The starting design was an 81-residue helical minibinder directed at MqsR, the toxin of a toxin-antitoxin system, from Alphaproteobacteria.

Target sequence: MAPHNPLAKVRALAADEEACSFFSPVLEELRTRKLDTDDLRAIIQTELGEAHFSKSEPTRRHHPTTVSDYYSIWVDDCADWMFLKLLVTGADVLVVTSFKKDIDR

Starting binder sequence: DELERETRRLIEEFRDDPELRKDLESLLNIVEIVRELREQVESASSERQREKFEEALEALEEEERAAYAVARRLVEERRAQ

Backbone model:
Amino acid sequence: MAPHNPLAKVRALAADEEACSFFSPVLEELRTRKLDTDDLRAIIQTELGEAHFSKSEPTRRHHPTTVSDYYSIWVDDCADWMFLKLLVTGADVLVVTSFKKDIDR
Amino acid sequence: DELERETRRLIEEFRDDPELRKDLESLLNIVEIVRELREQVESASSERQREKFEEALEALEEEERAAYAVARRLVEERRAQ
Repeated sequence: MAPHNPLAKVRALAADEEACSFFSPVLEELRTRKLDTDDLRAIIQTELGEAHFSKSEPTRRHHPTTVSDYYSIWVDDCADWMFLKLLVTGADVLVVTSFKKDIDR
Repeated sequence: DELERETRRLIEEFRDDPELRKDLESLLNIVEIVRELREQVESASSERQREKFEEALEALEEEERAAYAVARRLVEERRAQ
């Protein structure tokens, strides 16, 4: 199963700092781990692959126009398997909605 | 946020109605995304970033209105029974 948001597009958006939005819990997790959004964007650009993809979930039940993709990826700077959840809006903004320890790993 | 509070209240009121709860939880998800993106618009670091986030926000606000309309209709149907 492939991610709903094509990885090539996700990586291209991650390269554009101005096209990326991060939920407040993601910003707090990064701060706690002494990382910043530049670090997370680099992970998405250079480390995230289809092997890390787990599933997609539409943002609403009826006639969804956006779909979230879920990933699990080992992040050396975190020394953890990290759960990463993201979506791409119709306006081509990459929205990272979760970045936290993947307790299933 | 009044819509977020209303949605959470409705989720509690209808916690024993799994189908309606799914629609209310879906609405809450969109409401939270819209709230977060509004905050990002306010804190945008450049005019280009603000413009991109505003365009994304407009699209998501349309999604929010659609999800609210579905949820409101279903709640009204339950209360009429």

All structures and changes in binding described here were computed, not measured.

The binder met the target mainly through its second and third helices. On the second, Glu19, Lys22, Asp23 and Ser26 gathered around the target's loop residue Arg61, while Ile33, Glu36 and Gln40 lay along the target's Phe22 to Ser24. Ser46, in the connecting loop, and Arg48 and Gln49 reached the target's Glu18. Further along the third helix, Phe53 and Ala56 rested on the target's strands, and Glu63 paired with its Arg60. This design was the first running best.

## Trial 1: positions 19 and 46

The binder's Glu19 went to Lys and Ser46 to Val, and predicted affinity fell. Glu19 had formed a salt bridge and a backbone hydrogen bond with the target's Arg61, whereas lysine kept no stable contact. Val46 touched the target's Glu18 but lacked serine's hydrogen bond. Either loss of a polar partner could have mattered, and neither mutation was kept.

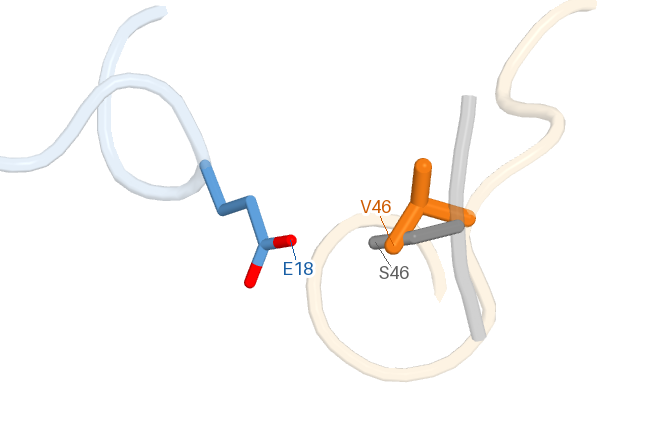
Ser46 to Val beside the target's Glu18, with the old side chain gray, the new one orange and target residues blue. These views use one predicted model apiece and draw its polar contacts as dashes; the discussion ignores those that don't recur across predictions.

## Trial 2: positions 23 and 56

Asp23 to Gly with Ala56 to Trp was predicted to weaken binding greatly. The variant could not be placed reliably on the target, so its contacts were unknown. Glycine removed a carboxylate that had engaged the target's Arg61 and His62, and it tends to destabilize helices. Tryptophan may have been too large where alanine had fitted against the target's Thr89 and Val93.

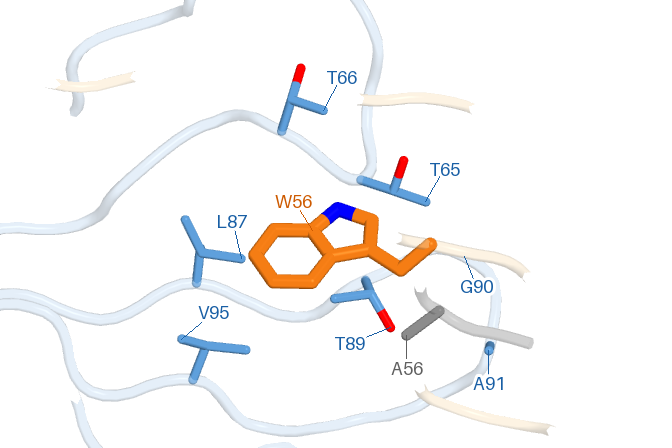
Ala56 to Trp near the target's Leu87, Thr89, Ala91 and Val95.

## Trial 3: positions 36 and 52

With Glu36 changed to Arg and Lys52 to Tyr, computed binding went down sharply. No dependable binding arrangement emerged. Glu36 had lain against the target's Phe23 and hydrogen-bonded to the side chain and backbone of its Ser24, an acceptor role that arginine is unlikely to fill. Lys52 had rested on the target's Ala19, where a rigid ring might also have fitted poorly.

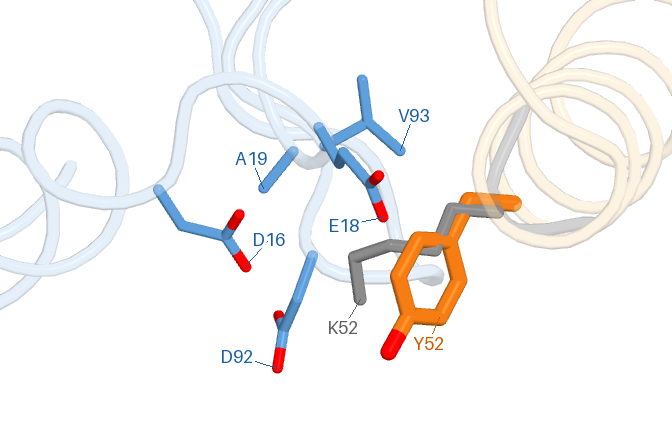
Lys52 to Tyr near the target's Glu18, Ala19, Asp92 and Val93.

## Trial 4: positions 19 and 49

The predicted effect of Glu19 to Asp and Gln49 to Lys was negative. Lys49 stayed against the target's Glu18 and added a salt bridge to its Glu17. The shorter Asp19 kept the backbone hydrogen bond to the target's Arg61 but lost the salt bridge, and the binder's Asp23 let go of the target's His62. The new ion pair apparently did not make up for a looser hold on that loop.

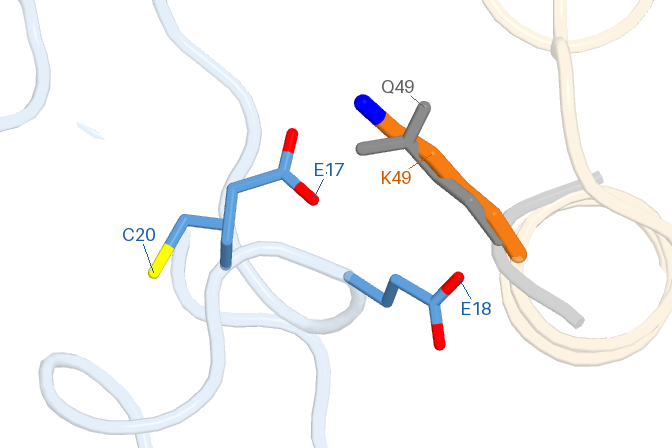
Gln49 to Lys beside the target's Glu17, Glu18 and Cys20.

## Trial 5: positions 22 and 49

Lys22 to Gln and Gln49 to His lowered predicted affinity substantially. Gln22 still touched the target's Arg61, without lysine's like charge, and His49 still touched the target's Glu18. The losses lay elsewhere: the binder's Glu19 gave up its salt bridge, and Asp23 and Ser26 their hydrogen bonds to the Arg61 loop. That may explain the drop, although neither mutation obviously accounted for the rearrangement.

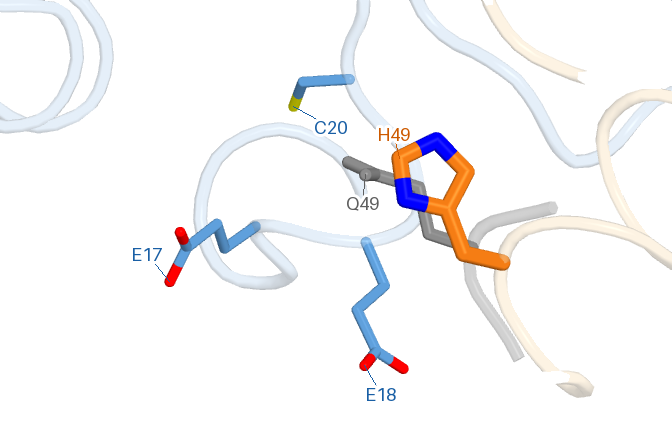
Gln49 to His beside the target's Glu17, Glu18 and Cys20.

## Trial 6: positions 36 and 56

Glu36 became Leu and Ala56 became Arg, with a strongly negative predicted effect. The binder's position on the target was left uncertain. Leucine could not reproduce glutamate's hydrogen bonds to the target's Ser24, and arginine put a long, charged chain where a methyl group had met the target's Thr89 and Val93. Either could have been responsible.

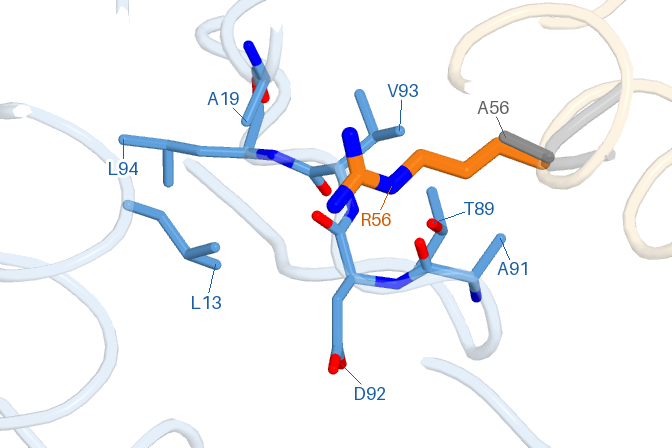
Ala56 to Arg, with the variant overlaid on the earlier design's pose, near the target's Thr89, Ala91, Asp92 and Val93.

## Trial 7: positions 26 and 49

Computed binding dropped steeply after Ser26 to Gln and Gln49 to Asn. No trustworthy complex was obtained. Ser26 had hydrogen-bonded to the backbone of the target's Arg61, and Gln49 had lain against the target's Glu18. Both replacements remained polar and neutral, and the old contacts did not explain so large an effect.

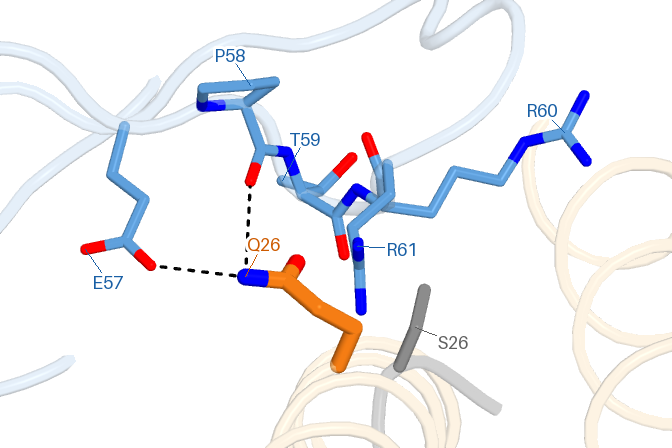
Ser26 to Gln beside the target's Glu57 to Arg61 segment.

## Trial 8: positions 33 and 40

Ile33 to Tyr and Gln40 to Met were together predicted to weaken binding. Tyr33 stayed on the target's Phe23 but exchanged its Thr59 for Leu87 and Thr97. Met40 spread over the target's Ser21 to Phe23, giving up glutamine's hydrogen bond to the Phe22 backbone. The binder's Asp23 and Ser26 also lost hydrogen bonds to the Arg61 loop, suggesting that the added bulk shifted the helix.

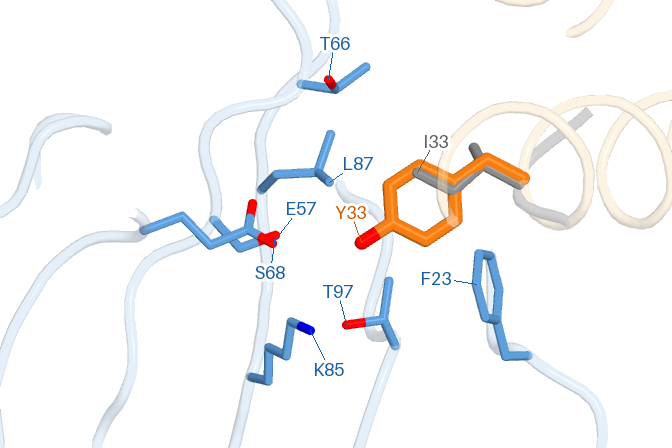
Ile33 to Tyr near the target's Phe23, Leu87 and Thr97.

## Trial 9: positions 36 and 46

Predicted affinity fell a long way with Glu36 to Asp and Ser46 to Ile. Asp36 still touched the target's Phe23 but no longer hydrogen-bonded to its Ser24, suggesting that reach mattered as well as charge. Ile46 only grazed the target's Glu18, to which serine had hydrogen-bonded. The binder's Ser26 and Asn29 also lost their bonds to the target's backbone.

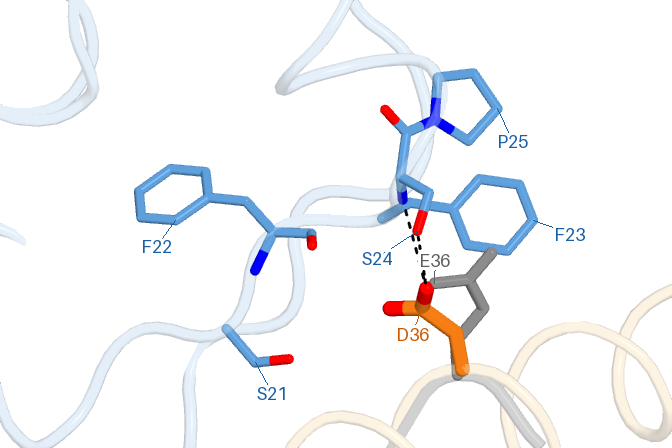
Glu36 to Asp beside the target's Phe23, Ser24 and Pro25.

## Trial 10: positions 22 and 40

Lys22 to Arg and Gln40 to Phe left computed binding about unchanged. Arg22, like lysine, lay against the target's Arg61 despite their matching charges. Phe40 traded the hydrogen bond to the backbone of the target's Phe22 for contact with its Ser21, and the binder's Leu37 reached the target's Val95. Gains and losses seemingly balanced, and the starting design remained the running best.

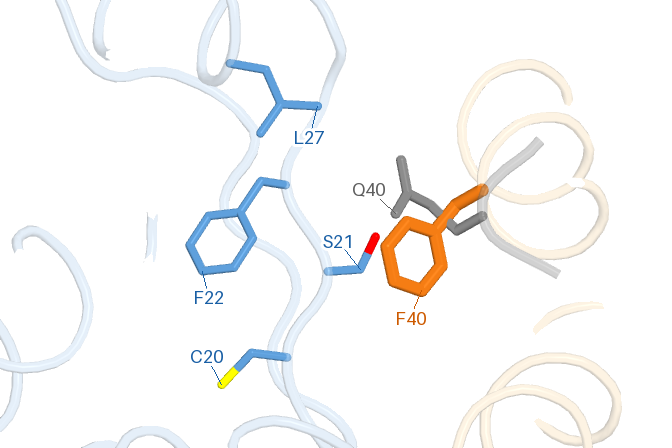
Gln40 to Phe near the target's Cys20, Ser21 and Phe22.

## Trial 11: positions 23 and 53

Asp23 to Trp combined with Phe53 to Ala had a large negative predicted effect. The variant found no convincing placement. Tryptophan could not replace aspartate's salt bridge to the target's Arg61, and alanine removed the ring that had covered the target's Cys20, Ser21 and Val93. Widely separated parts of the interface were thus probably disturbed at once.

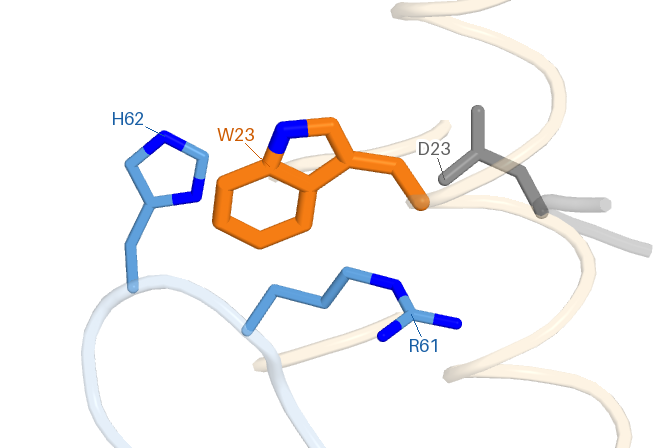
Asp23 to Trp beside the target's Arg61 and His62.

## Trial 12: positions 40 and 49

When Gln40 went to Leu and Gln49 to Met, computed binding went down markedly. Leu40 met the target's Ser21 and Phe23 without the former backbone hydrogen bond, and Met49 stayed on the target's Glu18. The binder's Lys52, Phe53 and Ala56 lost contact with the target's Ala19, Cys20 and Val93, respectively, although Lys52 picked up Val93. The third helix may have been seated less well.

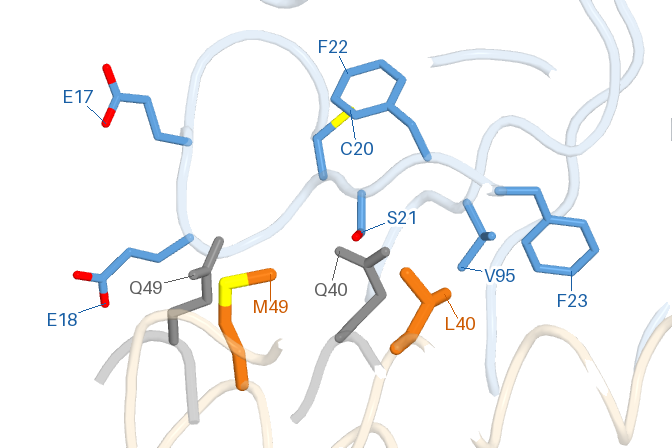
Gln49 to Met and Gln40 to Leu near the target's Glu17, Glu18 and Cys20 to Phe23.

## Trial 13: positions 40 and 66

Gln40 to Tyr and Ala66 to Tyr were predicted to weaken binding considerably. Tyr40 preserved the hydrogen bond to the backbone of the target's Phe22 and leaned on its Ser21. Tyr66 only brushed the target's Arg60, as alanine had, along with His62 and His63. Little was visibly lost, and the contacts did not account for the result.

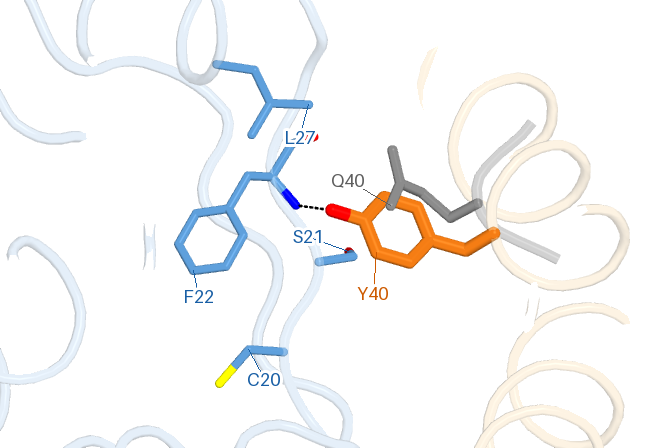
Gln40 to Tyr near the target's Cys20, Ser21 and Phe22.

## Trial 14: positions 26 and 30

Ser26 to Lys and Ile30 to Leu raised predicted affinity. Serine had simply hydrogen-bonded to the backbone of the target's Arg61. Lysine ran along the target's Thr59, Arg60 and Arg61, forming a salt bridge with its Glu57 and a hydrogen bond to its Pro58 backbone. Leu30, like isoleucine, only skimmed Thr59, and the binder's Asp23 lost its bond to the target's His62.

A long chain with a positive tip seemed to suit this loop, though the lysine was not tested alone. Both mutations were carried forward in the new running best.

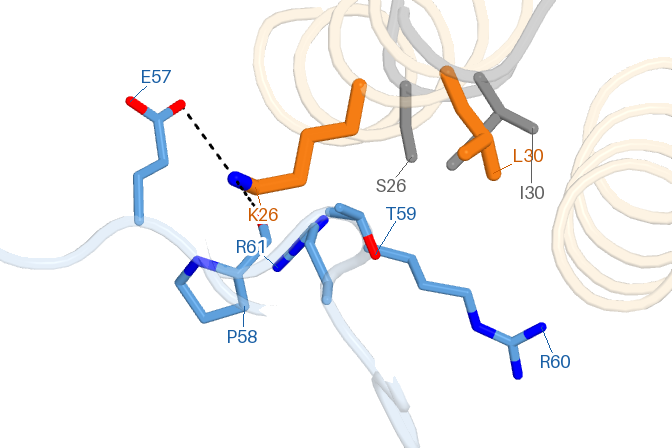
Ser26 to Lys and Ile30 to Leu beside the target's Glu57 to Arg61 segment.

## Trial 15: positions 40 and 59

The predicted effect of Gln40 to Ala and Ala59 to Glu was positive. In the running best, Gln40 had hydrogen-bonded to the target's Ser21 and Phe22 backbone, while alanine hardly reached Ser21. The binder's Ala59 had made no lasting contact, but Glu59 lay against the target's Thr89 and hydrogen-bonded to the backbone of its Gly90 and Ala91. The binder's Leu60 also met Thr89.

A carboxylate can accept hydrogen bonds from a loop's exposed backbone amides, which plausibly outweighed the loss at position 40. Both mutations joined the running best.

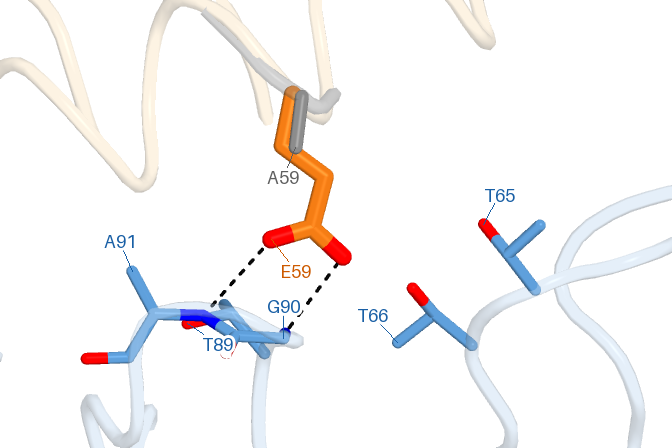
Ala59 to Glu near the target's Thr89, Gly90 and Ala91.

## Trial 16: positions 23 and 59

Computed binding went down with Asp23 to Arg and Glu59 to Phe. Arg23 lost the salt bridge to the target's Arg61 and made no persistent contact, perhaps through charge repulsion. Phe59 touched the target's Gly90 but could not make glutamate's backbone hydrogen bonds. The binder's Glu19 also lost its salt bridge, and Lys26 part of its grip. The running best was retained.

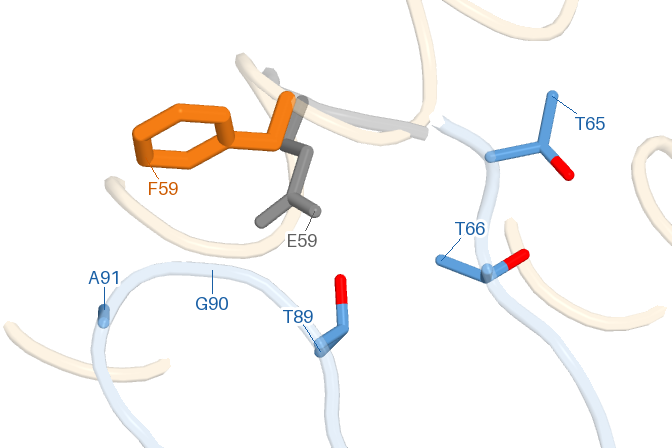
Glu59 to Phe near the target's Thr89, Gly90 and Ala91.

## Trial 17: positions 40 and 53

Ala40 to Leu with Phe53 to Ala brought a large fall in predicted affinity. Neither new residue held a stable contact. Ala40 had contributed little contact, so removing the phenylalanine from the target's Cys20, Ser21 and Val93 was the likelier cause, though it was not isolated. New hydrogen bonds from the binder's Lys52 to the backbone of the target's Ala91 and Asp92 did not compensate.

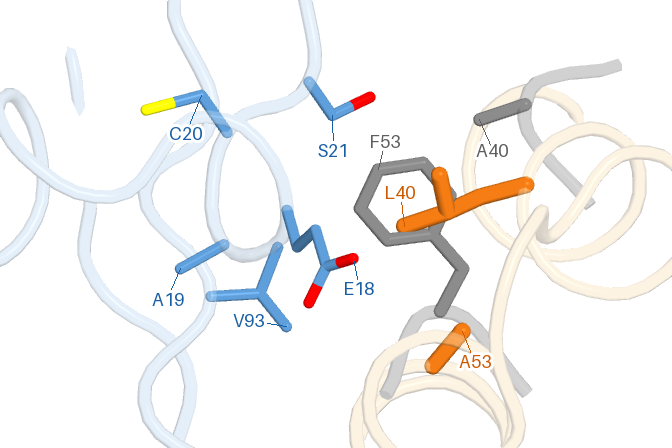
Phe53 to Ala and Ala40 to Leu near the target's Ala19, Cys20, Ser21 and Val93.

## The resulting design

The overall best came from trial 15 and carried Ser26 to Lys, Ile30 to Leu, Gln40 to Ala and Ala59 to Glu. It was predicted to bind far more strongly than the starting design, with a confidently modelled interface in which Leu30 now rested on the target's Thr59 and Arg60.

Final binder sequence: DELERETRRLIEEFRDDPELRKDLEKLLNLVEIVRELREAVESASSERQREKFEEALEELEEEERAAYAVARRLVEERRAQ

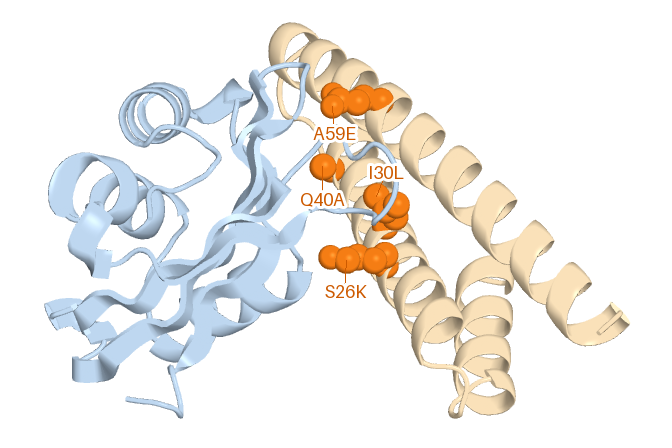
The whole final complex, with the target pale blue, the binder pale orange and side chains that differ from the start as orange spheres.

## What the target wants

Because mutations came in pairs, preferences at single positions remained inferences. At the target's Glu57 to Arg61 segment, the predictions favored binder Glu19 and Asp23 pairing with Arg61, Glu63 pairing with Arg60, and Lys26 reaching Glu57. They also favored glutamates long enough to bond to the target's backbone, at binder position 36 for Ser24 and at 59 for Gly90 and Ala91.

On the target's strands, the favored binder residues were an aromatic ring at 53 and a small side chain at 56. Near the target's Glu18, the predictions favored keeping Ser46 and Gln49, alongside the untested Arg48. Position 40 did not need its hydrogen bonds: alanine served, and larger replacements never accompanied a predicted gain.

The predictions argued against removing, reversing or shortening the binder's interface acids, enlarging Ala56, trimming Phe53, or adding hydrophobic bulk at the cost of the polar contacts around the target's Arg61.